Mutations in a nanobody directed against a conjugal transfer protein

The surface covered by the nanobody lay on a conjugal transfer protein from Leuconostoc mesenteroides, where helix, loop and strand residues form a patch of mixed hydrophobic and polar character. All structures and binding effects described here were computed, and experiments would be needed to confirm them.

Target sequence: ANSINSISHVGQARLTNTGKTLNSEQTTTKVAKFTKQFAQKYVSSSTKDMAFLMADPVGLDGAVDFVSLDDSSIKVSGTSKNPIVTATITVKVHDSDITQVQTIRLYLKQQDSTYFVTKFIQA

Starting nanobody: QVQLAESGGGLVQPGGSLRLSCSASGGTGNILVMGWYRQAPGKQRELVASITRTSSGKTNYADSVKGRFTISRDNVEKRVYLEMNNLKPEDTAVYYCNARTIVTQYWGQGTQVTVSS

Here is the predicted structure of the unmutated complex.
């Protein structure tokens, strides 16, 4: 697993001067960015709208509003072609003050310059 | 753990009506969406209707049932109903209750709806 995804891959480059290290850090950064974008889209989308991003599309149909994804919670493992991501998201139940916190796990497959979610589960 | 129990399926003539009911029990506090899916033989399971736990109770319907089916919930959000009017033979399927948290889904055992002349 690529283990350089701790704090240094979020907004900072810890090691930027080698091809392999930069490629792993770039992959971790791309995966983290995808995960944030996916989480926002997932919580706001219908099941039909998620079909282009995930194998078994499921949407929450506006039941919650996205609040945040904790950048420090993002852990990337697996391979560059098939990353596995664990992250903690916070959502708010729509039209309420009730929040829910959930750690999620995404199994990804690289497709060109982006990713496709092959499995999405509770971590 | 959430348990879902469906009732109300059966045999009905085209143009008729049925009302499905689904009760949820157990740890229901994290449920965000409840709804109904159906699966006809040889086809993939498809969403029929869903309703959110929010105060507004946002609903979604498959295009094929809009105007004919109505999803609703009781006051305490532990039960959902599907009122099915003007039923057609193509509505024949096993209907499954579904409940979702952020990532977890629960399914009922299903109830058969058969529309035949």
């Amino acid at each position: 697993a690529n283990s350089i995804n701790s704090i240094s891959h979020v907004g900072q480059a810890r090691l930027t001067n080698t091809g392999k290290t930069l490629n792993s850090e770039q992959t971790t950064t791309k995966v983290a960015k995808f995960t944030k974008q996916f989480a926002q889209k997932y919580v706001s989308s219908s099941t039909k709208d998620m079909a282009f991003l995930m194998a078994d599309p499921v949407g929450l149909d506006g039941a919650v509003d996205f609040v945040s994804l904790d950048d420090s919670s993002i852990k990337v493992s697996g391979t560059s072609k098939n990353p596995i991501v664990t992250a903690t998201i916070t959502v708010k139940v729509h039209d309420s003050d009730i929040t829910q916190v959930q750690t999620i796990r995404l199994y990804l497959k690289q497709q060109d310059s982006t990713y496709f979610v092959t499995k999405f589960i509770q971590a | 753990q959430v348990q879902l129990a469906e009732s109300g399926g059966g045999l009905v003539q085209p143009g008729g009506s049925l009302r499905l009911s689904c009760s949820a029990s157990g740890g229901t506090g994290n449920i965000l969406v409840m709804g109904w899916y159906r699966q006809a033989p040889g086809k993939q399971r498809e969403l029929v209707a869903s309703i959110t736990r929010t105060s507004s109770g946002k609903t979604n319907y498959a295009d094929s049932v809009k105007g004919r089916f109505t999803i609703s919930r009781d006051n305490v959000e532990k039960r959902v109903y599907l009122e099915m009017n003007n039923l057609k033979p193509e509505d024949t399927a096993v209907y499954y209750c579904n409940a979702r948290t952020i990532v977890t889904q629960y399914w009922g055992q299903g109830t058969q709806v058969t529309v035949s002349s």

Residues are numbered sequentially along each chain, without an antibody numbering scheme. In the starting model, Leu32 and Val33 of CDR1 rested on the target loop carrying Leu60, and Thr52 and Thr54 of CDR2 met target Ala63. CDR3 reached target Tyr42 and the strands around Val91 and Phe120. Each round mutated the current lead, initially this design, and was judged against it.

Round 1. Arg53Met and Lys58His in CDR2 were examined with Ile102Leu in CDR3. Predicted binding was enhanced, and the variant became the current lead. Leu102, like isoleucine, made a backbone hydrogen bond to target Tyr42 and packed against target Val91 and Gln102. Position 53 had no stable contact before or after, and position 58 remained peripheral. Elsewhere, binder Asp63 gained a salt bridge to target Lys48 and binder Arg100 a hydrogen bond to target Thr47, while binder Thr54 left target His94. No single mutation could be credited.

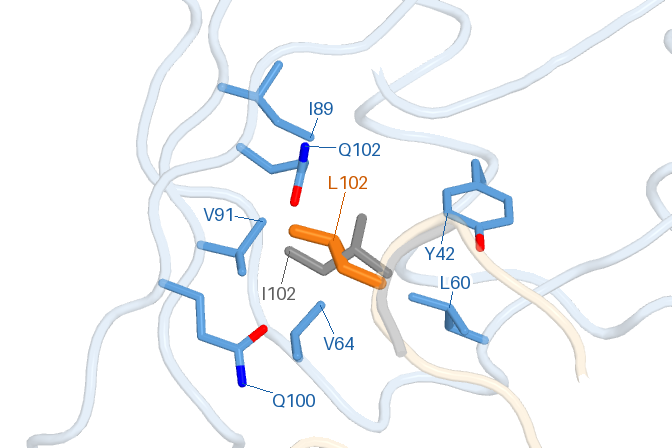
Ile102Leu near target Tyr42, Val91 and Gln102, with the old side chain gray, the new one orange and target residues blue. The close-ups each come from a single predicted structure, whose polar contacts are dashed; the text follows the consensus of the predictions, so the two can differ.

Round 2. Asn30Glu in CDR1 with Leu102Ser was, in short, predicted to be far worse. The variant could not be placed reliably on the target. Asn30 had only grazed target Gln100, so the likelier cause was exchanging the leucine that covered target Val91 for a small polar residue.

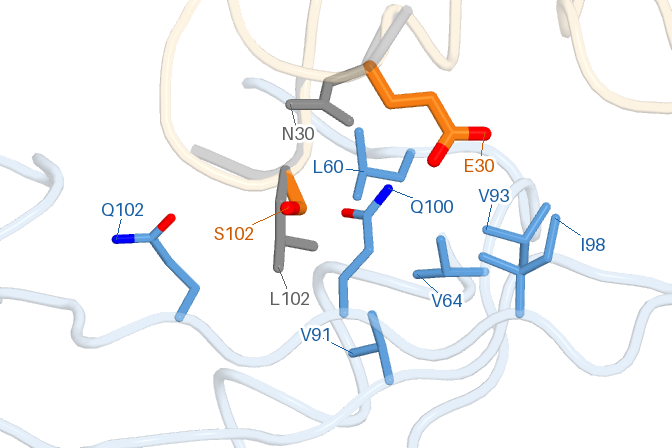
Leu102Ser and Asn30Glu overlaid on the lead's pose, near target Val91, Gln100 and Gln102.

Round 3. With Thr52Met, Val103Phe and Thr104Ser in place, the binder fell far below the current lead in predicted binding. No dependable complex emerged. In the lead, Thr52 touched target Ala63, Val103 sat against target Ile104, Phe120 and their neighbours, and Thr104 hydrogen-bonded to target Gln122. Methionine or phenylalanine may have been too large for these sites.

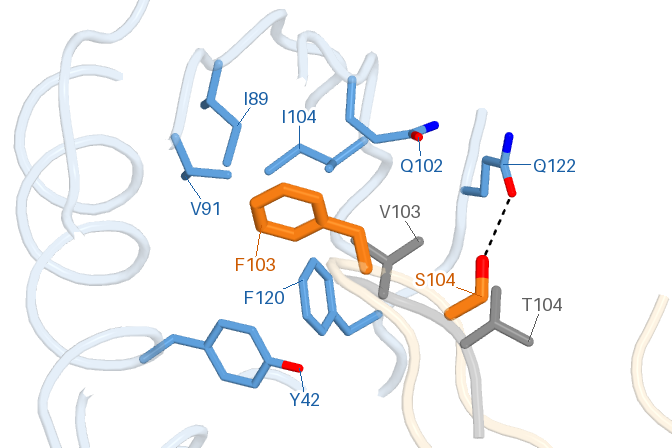
Val103Phe and Thr104Ser near target Ile104, Phe120 and Gln122.

Round 4. Leu32Tyr and Arg100Gln were examined next. Predicted binding improved, and both were carried forward. Leu32 had packed against target Val64; tyrosine also covered target Leu60 and hydrogen-bonded to target Gln100, pairing a hydrophobic ring with a polar tip. The binder's new Gln100 stayed against target Val58 but replaced arginine's hydrogen bonds to target Thr47 and Gly59 with one to Tyr42. Binder Leu102 also extended to target Ile89 and Gln100. Either mutation could have driven the gain.

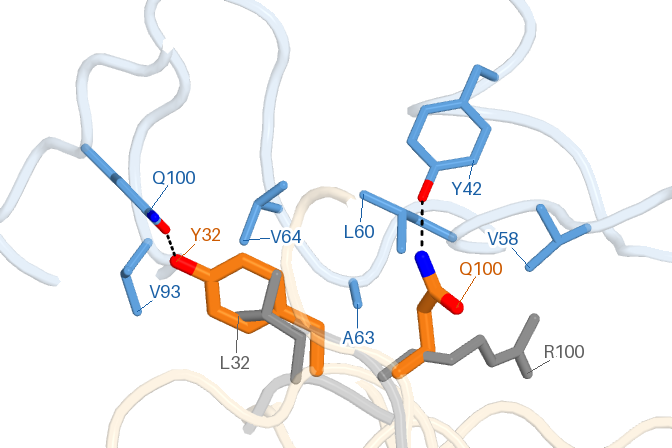
Leu32Tyr and Arg100Gln near target Tyr42, Val58, Leu60, Val64 and Gln100.

Round 5. The prediction for Tyr32Val, Ser56Met and Leu102Asn amounted to much worse, and the model settled on no clear binding mode. Valine lacks tyrosine's reach and hydroxyl, and asparagine brings a polar amide where leucine had met target Ile89 and Val91. Both plausibly mattered more than changing Ser56, which lay at the margin of the site.

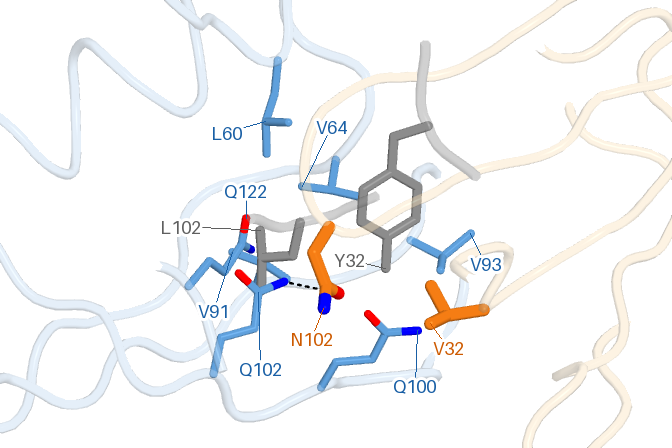
Leu102Asn and Tyr32Val near target Leu60, Val64, Val91 and Gln100.

Round 6. Carrying Thr52Arg and Gln100Lys, the binder was predicted to underperform the current lead by a wide margin. Its placement was uncertain. Thr52 had fitted against target Asp61 and Ala63, and binder Gln100 had bonded to target Tyr42. Long cationic side chains may have disturbed either arrangement, despite the nearby aspartate.

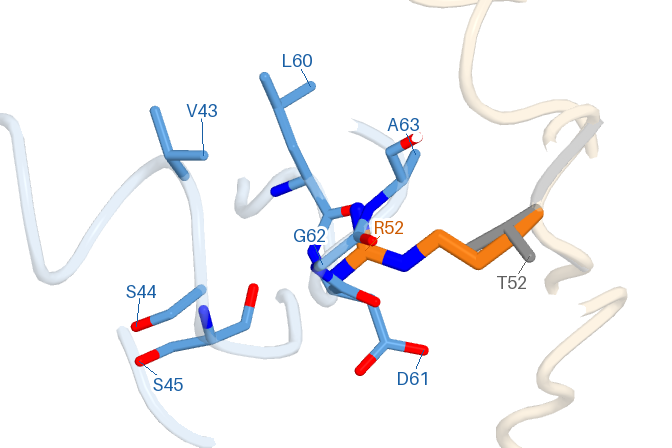
Thr52Arg overlaid on the lead's pose, near target Asp61, Gly62 and Ala63.

Round 7. Here Tyr32Trp was examined with Gln100Lys. Predicted binding was greatly diminished, with no trustworthy pose. Tryptophan is bulkier than tyrosine and lacks the hydroxyl suited to target Gln100. Because lysine at binder position 100 also appeared in round 6, it was a suspect in its own right.

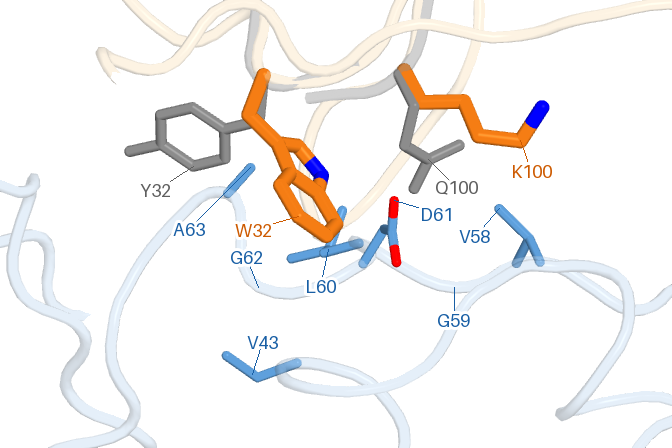
Tyr32Trp and Gln100Lys overlaid on the lead's pose, near target Val58, Leu60 and Asp61.

Round 8. Thr52Ser, Thr101Ser and Gln105Ile could be summed up as far worse in the prediction. The nanobody adopted a different pose, in which Ser52 merely brushed target Phe52 instead of packing against Asp61 and Ala63. The two CDR3 positions lost their faint contacts. Threonine's methyl group at position 52 may have helped seat CDR2, although the contacts did not explain so large a shift.

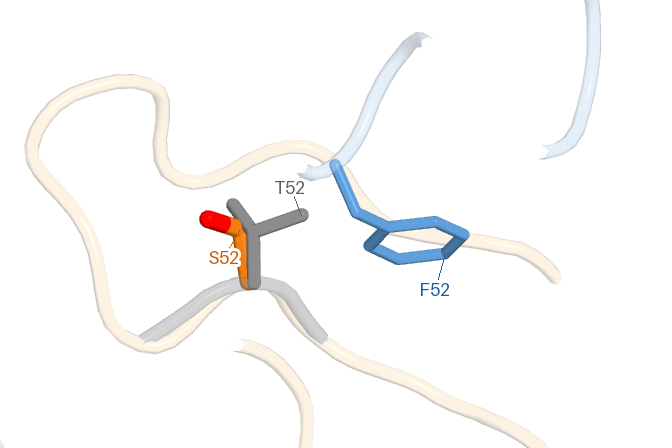
Thr52Ser near target Phe52, with the earlier binder overlaid on the variant's pose.

Round 9. With the reversions His58Lys and Leu102Ile in place, the binder ranked far below the current lead in predicted binding. Lys58 formed a salt bridge with target Asp61, which histidine had only skimmed. Ile102, however, lost leucine's contacts with target Ile89 and Gln100, and binder Tyr32 slipped off target Leu60. Leucine, which branches farther from the backbone, apparently fitted better beside Tyr32.

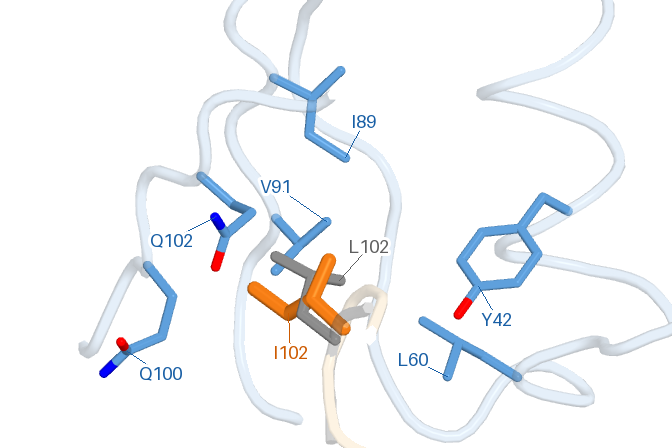
Leu102Ile near target Tyr42, Ile89, Val91 and Gln100.

Round 10. Tyr32Phe and Thr104His were examined together and sharply reduced predicted binding. Phenylalanine packed against target Val64 and Gln100 but lost the hydrogen bond and the Leu60 contact. His104 bonded to and packed against target Gln122, which threonine had scarcely reached, while binder Leu102 and Val103 lost target Ile89 and Ile121, respectively. This suggested a role for the tyrosine hydroxyl, although histidine may also have displaced CDR3.

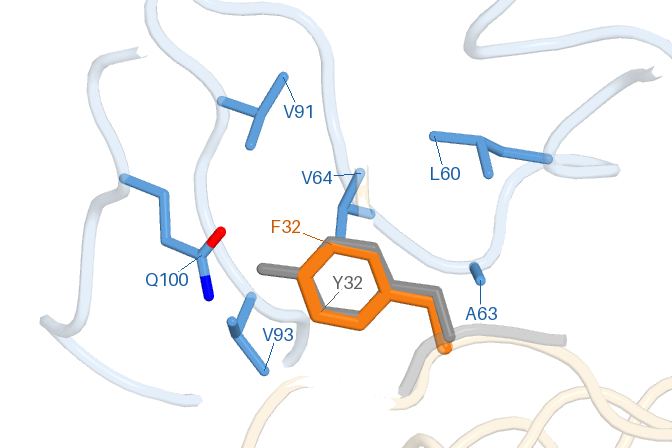
Tyr32Phe near target Leu60, Val64 and Gln100.

Round 11. For Val33Phe with Ser56Gln, the computed verdict was much worse. No convincing complex was obtained. Val33 had rested directly on target Leu60, where a phenyl ring may not have had room. Ser56 had only lightly touched target Gly62 and Ala63, but its replacement could not be excluded as a cause.

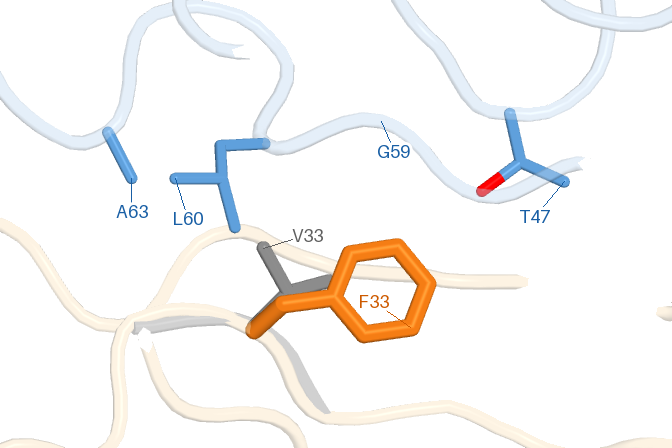
Val33Phe overlaid on the lead's pose, near target Gly59, Leu60 and Ala63.

Round 12. With Asn30Val and Gln100Tyr, the binder was predicted to trail the current lead badly, and its position on the target was poorly defined. Asn30 had contributed little contact. A rigid ring at binder position 100 may have been unable to reproduce glutamine's fit against target Val58 and its bond to Tyr42.

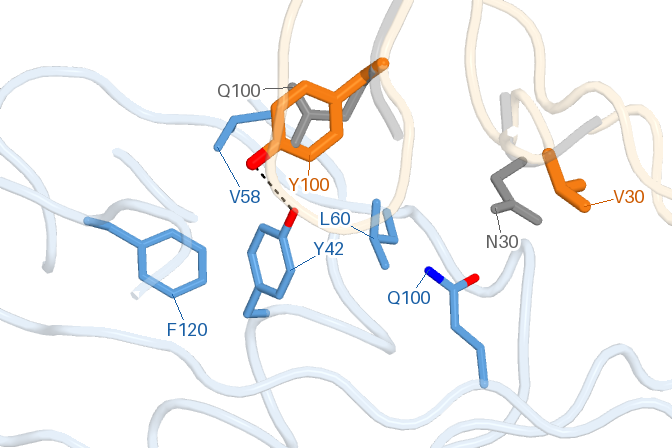
Gln100Tyr and Asn30Val near target Tyr42, Val58 and Gln100.

Round 13. Tyr32Leu was examined with Thr52Gly. Predicted binding dropped steeply, and no reliable pose remained. Leucine, which cannot hydrogen-bond to target Gln100, had nonetheless been compatible with a defined pose in earlier designs. Suspicion therefore fell also on glycine, which removed the side chain facing target Asp61 and Ala63 and could have loosened CDR2.

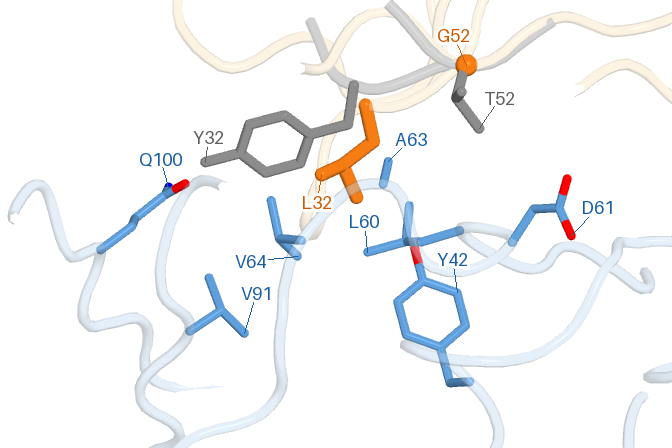
Tyr32Leu and Thr52Gly overlaid on the lead's pose, near target Leu60, Asp61, Ala63 and Val64.

Round 14. Tyr32Leu with Thr52Asn was, in a word, worse by prediction. Leu32 kept the packing against target Leu60 and Val64 without the hydrogen bond, and binder Leu102 lost touch with target Gln100. Asn52 stayed against target Ala63 and bonded to the Asp61 backbone. Since only position 52 differed from round 13, asparagine appeared better tolerated there than glycine.

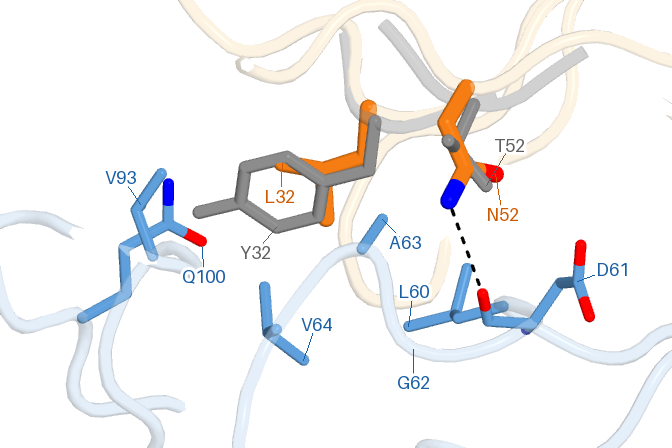
Tyr32Leu and Thr52Asn near target Asp61, Ala63, Val64 and Gln100.

Round 15. With Asn30Gly and Thr101Leu in place, the binder was predicted to outperform the current lead and replaced it. Gly30 gave up asparagine's glancing contact with target Gln100, and Leu101, like threonine, only just reached target Tyr42 and Leu60. Binder Thr104 gained a hydrogen bond to target Gln122. These modest changes did not clearly explain the gain, which may have reflected the conformation of the CDR loops.

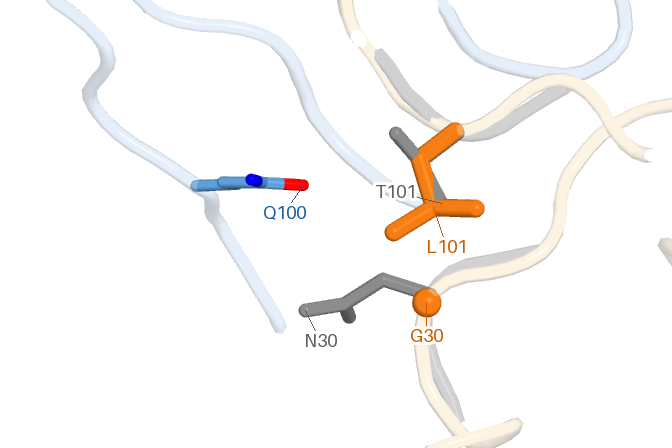
Thr101Leu and Asn30Gly, with target Gln100.

Round 16. His58Lys and Gln100Arg were then examined, and predicted binding was diminished. Lys58 again formed a salt bridge with target Asp61. Arg100 preserved glutamine's packing against target Val58 and Leu60 but lost the hydrogen bond to Tyr42. As in round 9, the added ion pair did not yield a better design.

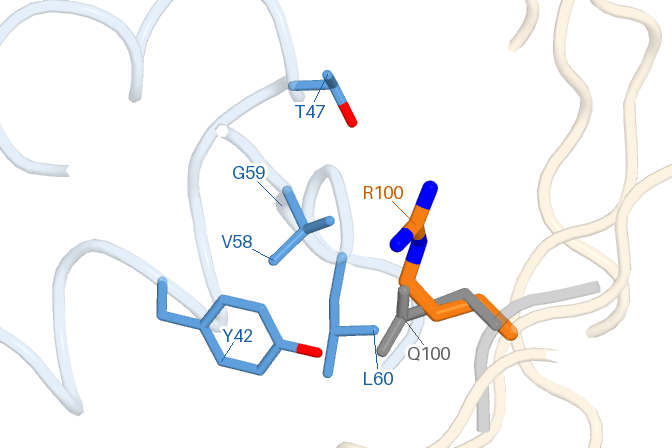
Gln100Arg near target Tyr42, Val58 and Leu60.

Round 17. Put briefly, Tyr32Leu with Thr54Asn was predicted to be worse. Asn54 reproduced threonine's packing and hydrogen bond to the backbone of target Ala63. Leu32 again lacked the bond to target Gln100, and binder Leu102 again lost that residue, suggesting that tyrosine helped organize this corner. The salt bridge from binder Asp63 to target Lys48 also disappeared.

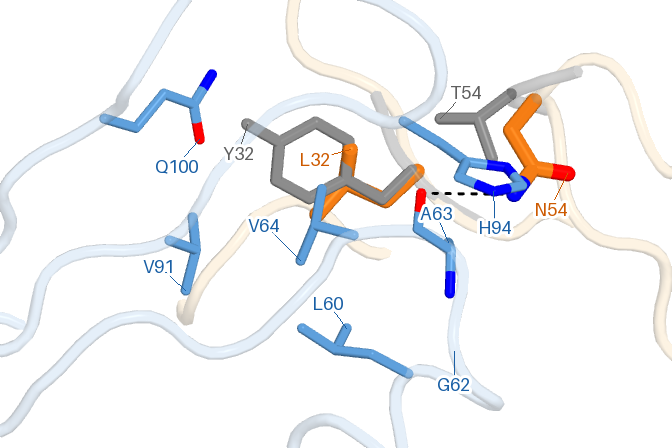
Tyr32Leu and Thr54Asn near target Leu60, Ala63, Val64 and Gln100.

Round 18. Bearing Val33Leu and Leu101Ile, the binder fell well short of the current lead in predicted binding and could not be positioned with confidence. Both original residues had bordered target Leu60, Val33 closely and Leu101 loosely. Together with round 11, this hinted that position 33 had little room beyond valine, although isoleucine could also have reshaped CDR3.

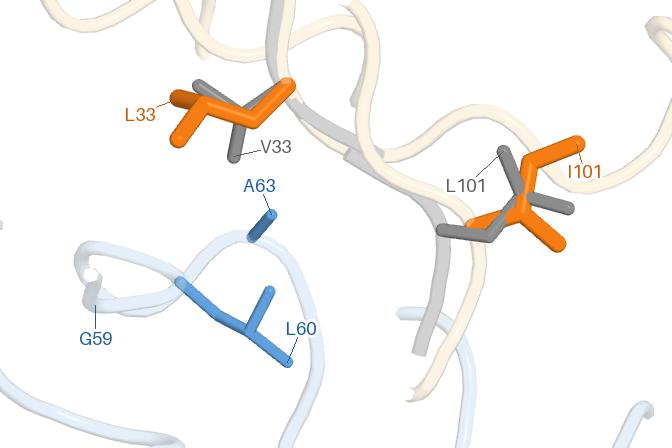
Val33Leu and Leu101Ile overlaid on the lead's pose, near target Gly59, Leu60 and Ala63.

Round 19. Ser55Asp, Leu101Phe and Leu102Ile were examined together. Predicted binding was strongly diminished, and the pose was unresolved. Ser55 had lain at the edge of the site by target His94, and Leu101 had made little contact. Ile102 had accompanied poorer packing in round 9, but the added charge or the larger ring may also have contributed.

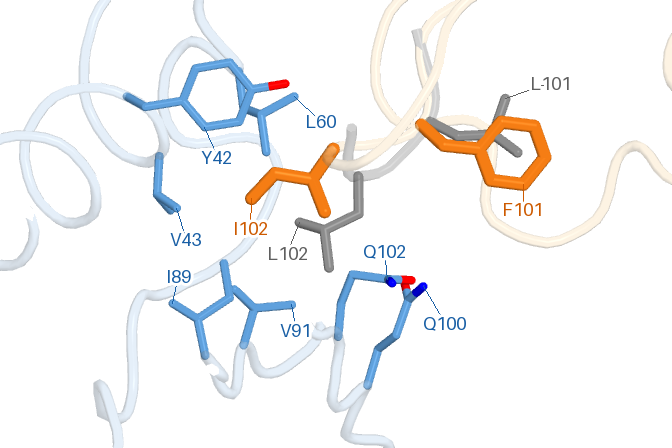
Leu102Ile and Leu101Phe overlaid on the lead's pose, near target Tyr42, Ile89 and Val91.

The best design overall came from round 15 and carried Asn30Gly, Leu32Tyr, Arg53Met, Lys58His, Arg100Gln, Thr101Leu and Ile102Leu. It was predicted to bind far better than the starting nanobody, with a confidently modelled interface.

Final nanobody: QVQLAESGGGLVQPGGSLRLSCSASGGTGGIYVMGWYRQAPGKQRELVASITMTSSGHTNYADSVKGRFTISRDNVEKRVYLEMNNLKPEDTAVYYCNAQLLVTQYWGQGTQVTVSS

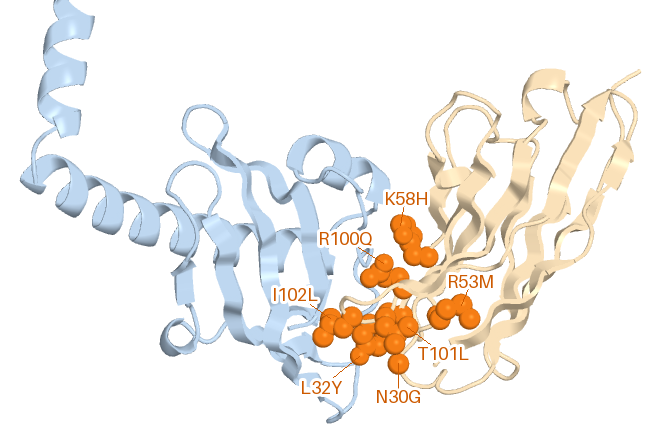
The whole final complex, with the target pale blue, the binder pale orange and side chains that differ from the start shown as orange spheres.

For this target, the predictions favored close hydrophobic packing bordered by neutral hydrogen bonds, although every mutation was assessed in combination with others. Binder position 32 was best served by tyrosine, covering target Leu60 and Val64 and bonding to Gln100. Position 100 favored glutamine, bonded to target Tyr42, and position 102 favored leucine against target Ile89 and Val91. Compact side chains suited the flanking positions: Val33 on target Leu60, Thr52 and Thr54 on Ala63, Val103 on Phe120 and Ile121, and Thr104 at Gln122. The binder framework added Leu47 against target Thr47, Asn60 bonded to Asp61, and Asp63 paired with Lys48.

The predictions disfavored designs with polar residues at binder position 102, larger side chains at 33 or 103, lysine, arginine or tyrosine at 100, or replacements for Tyr32 or Thr52. They also gave no support to seeking a salt bridge from position 58 at the expense of the central contacts.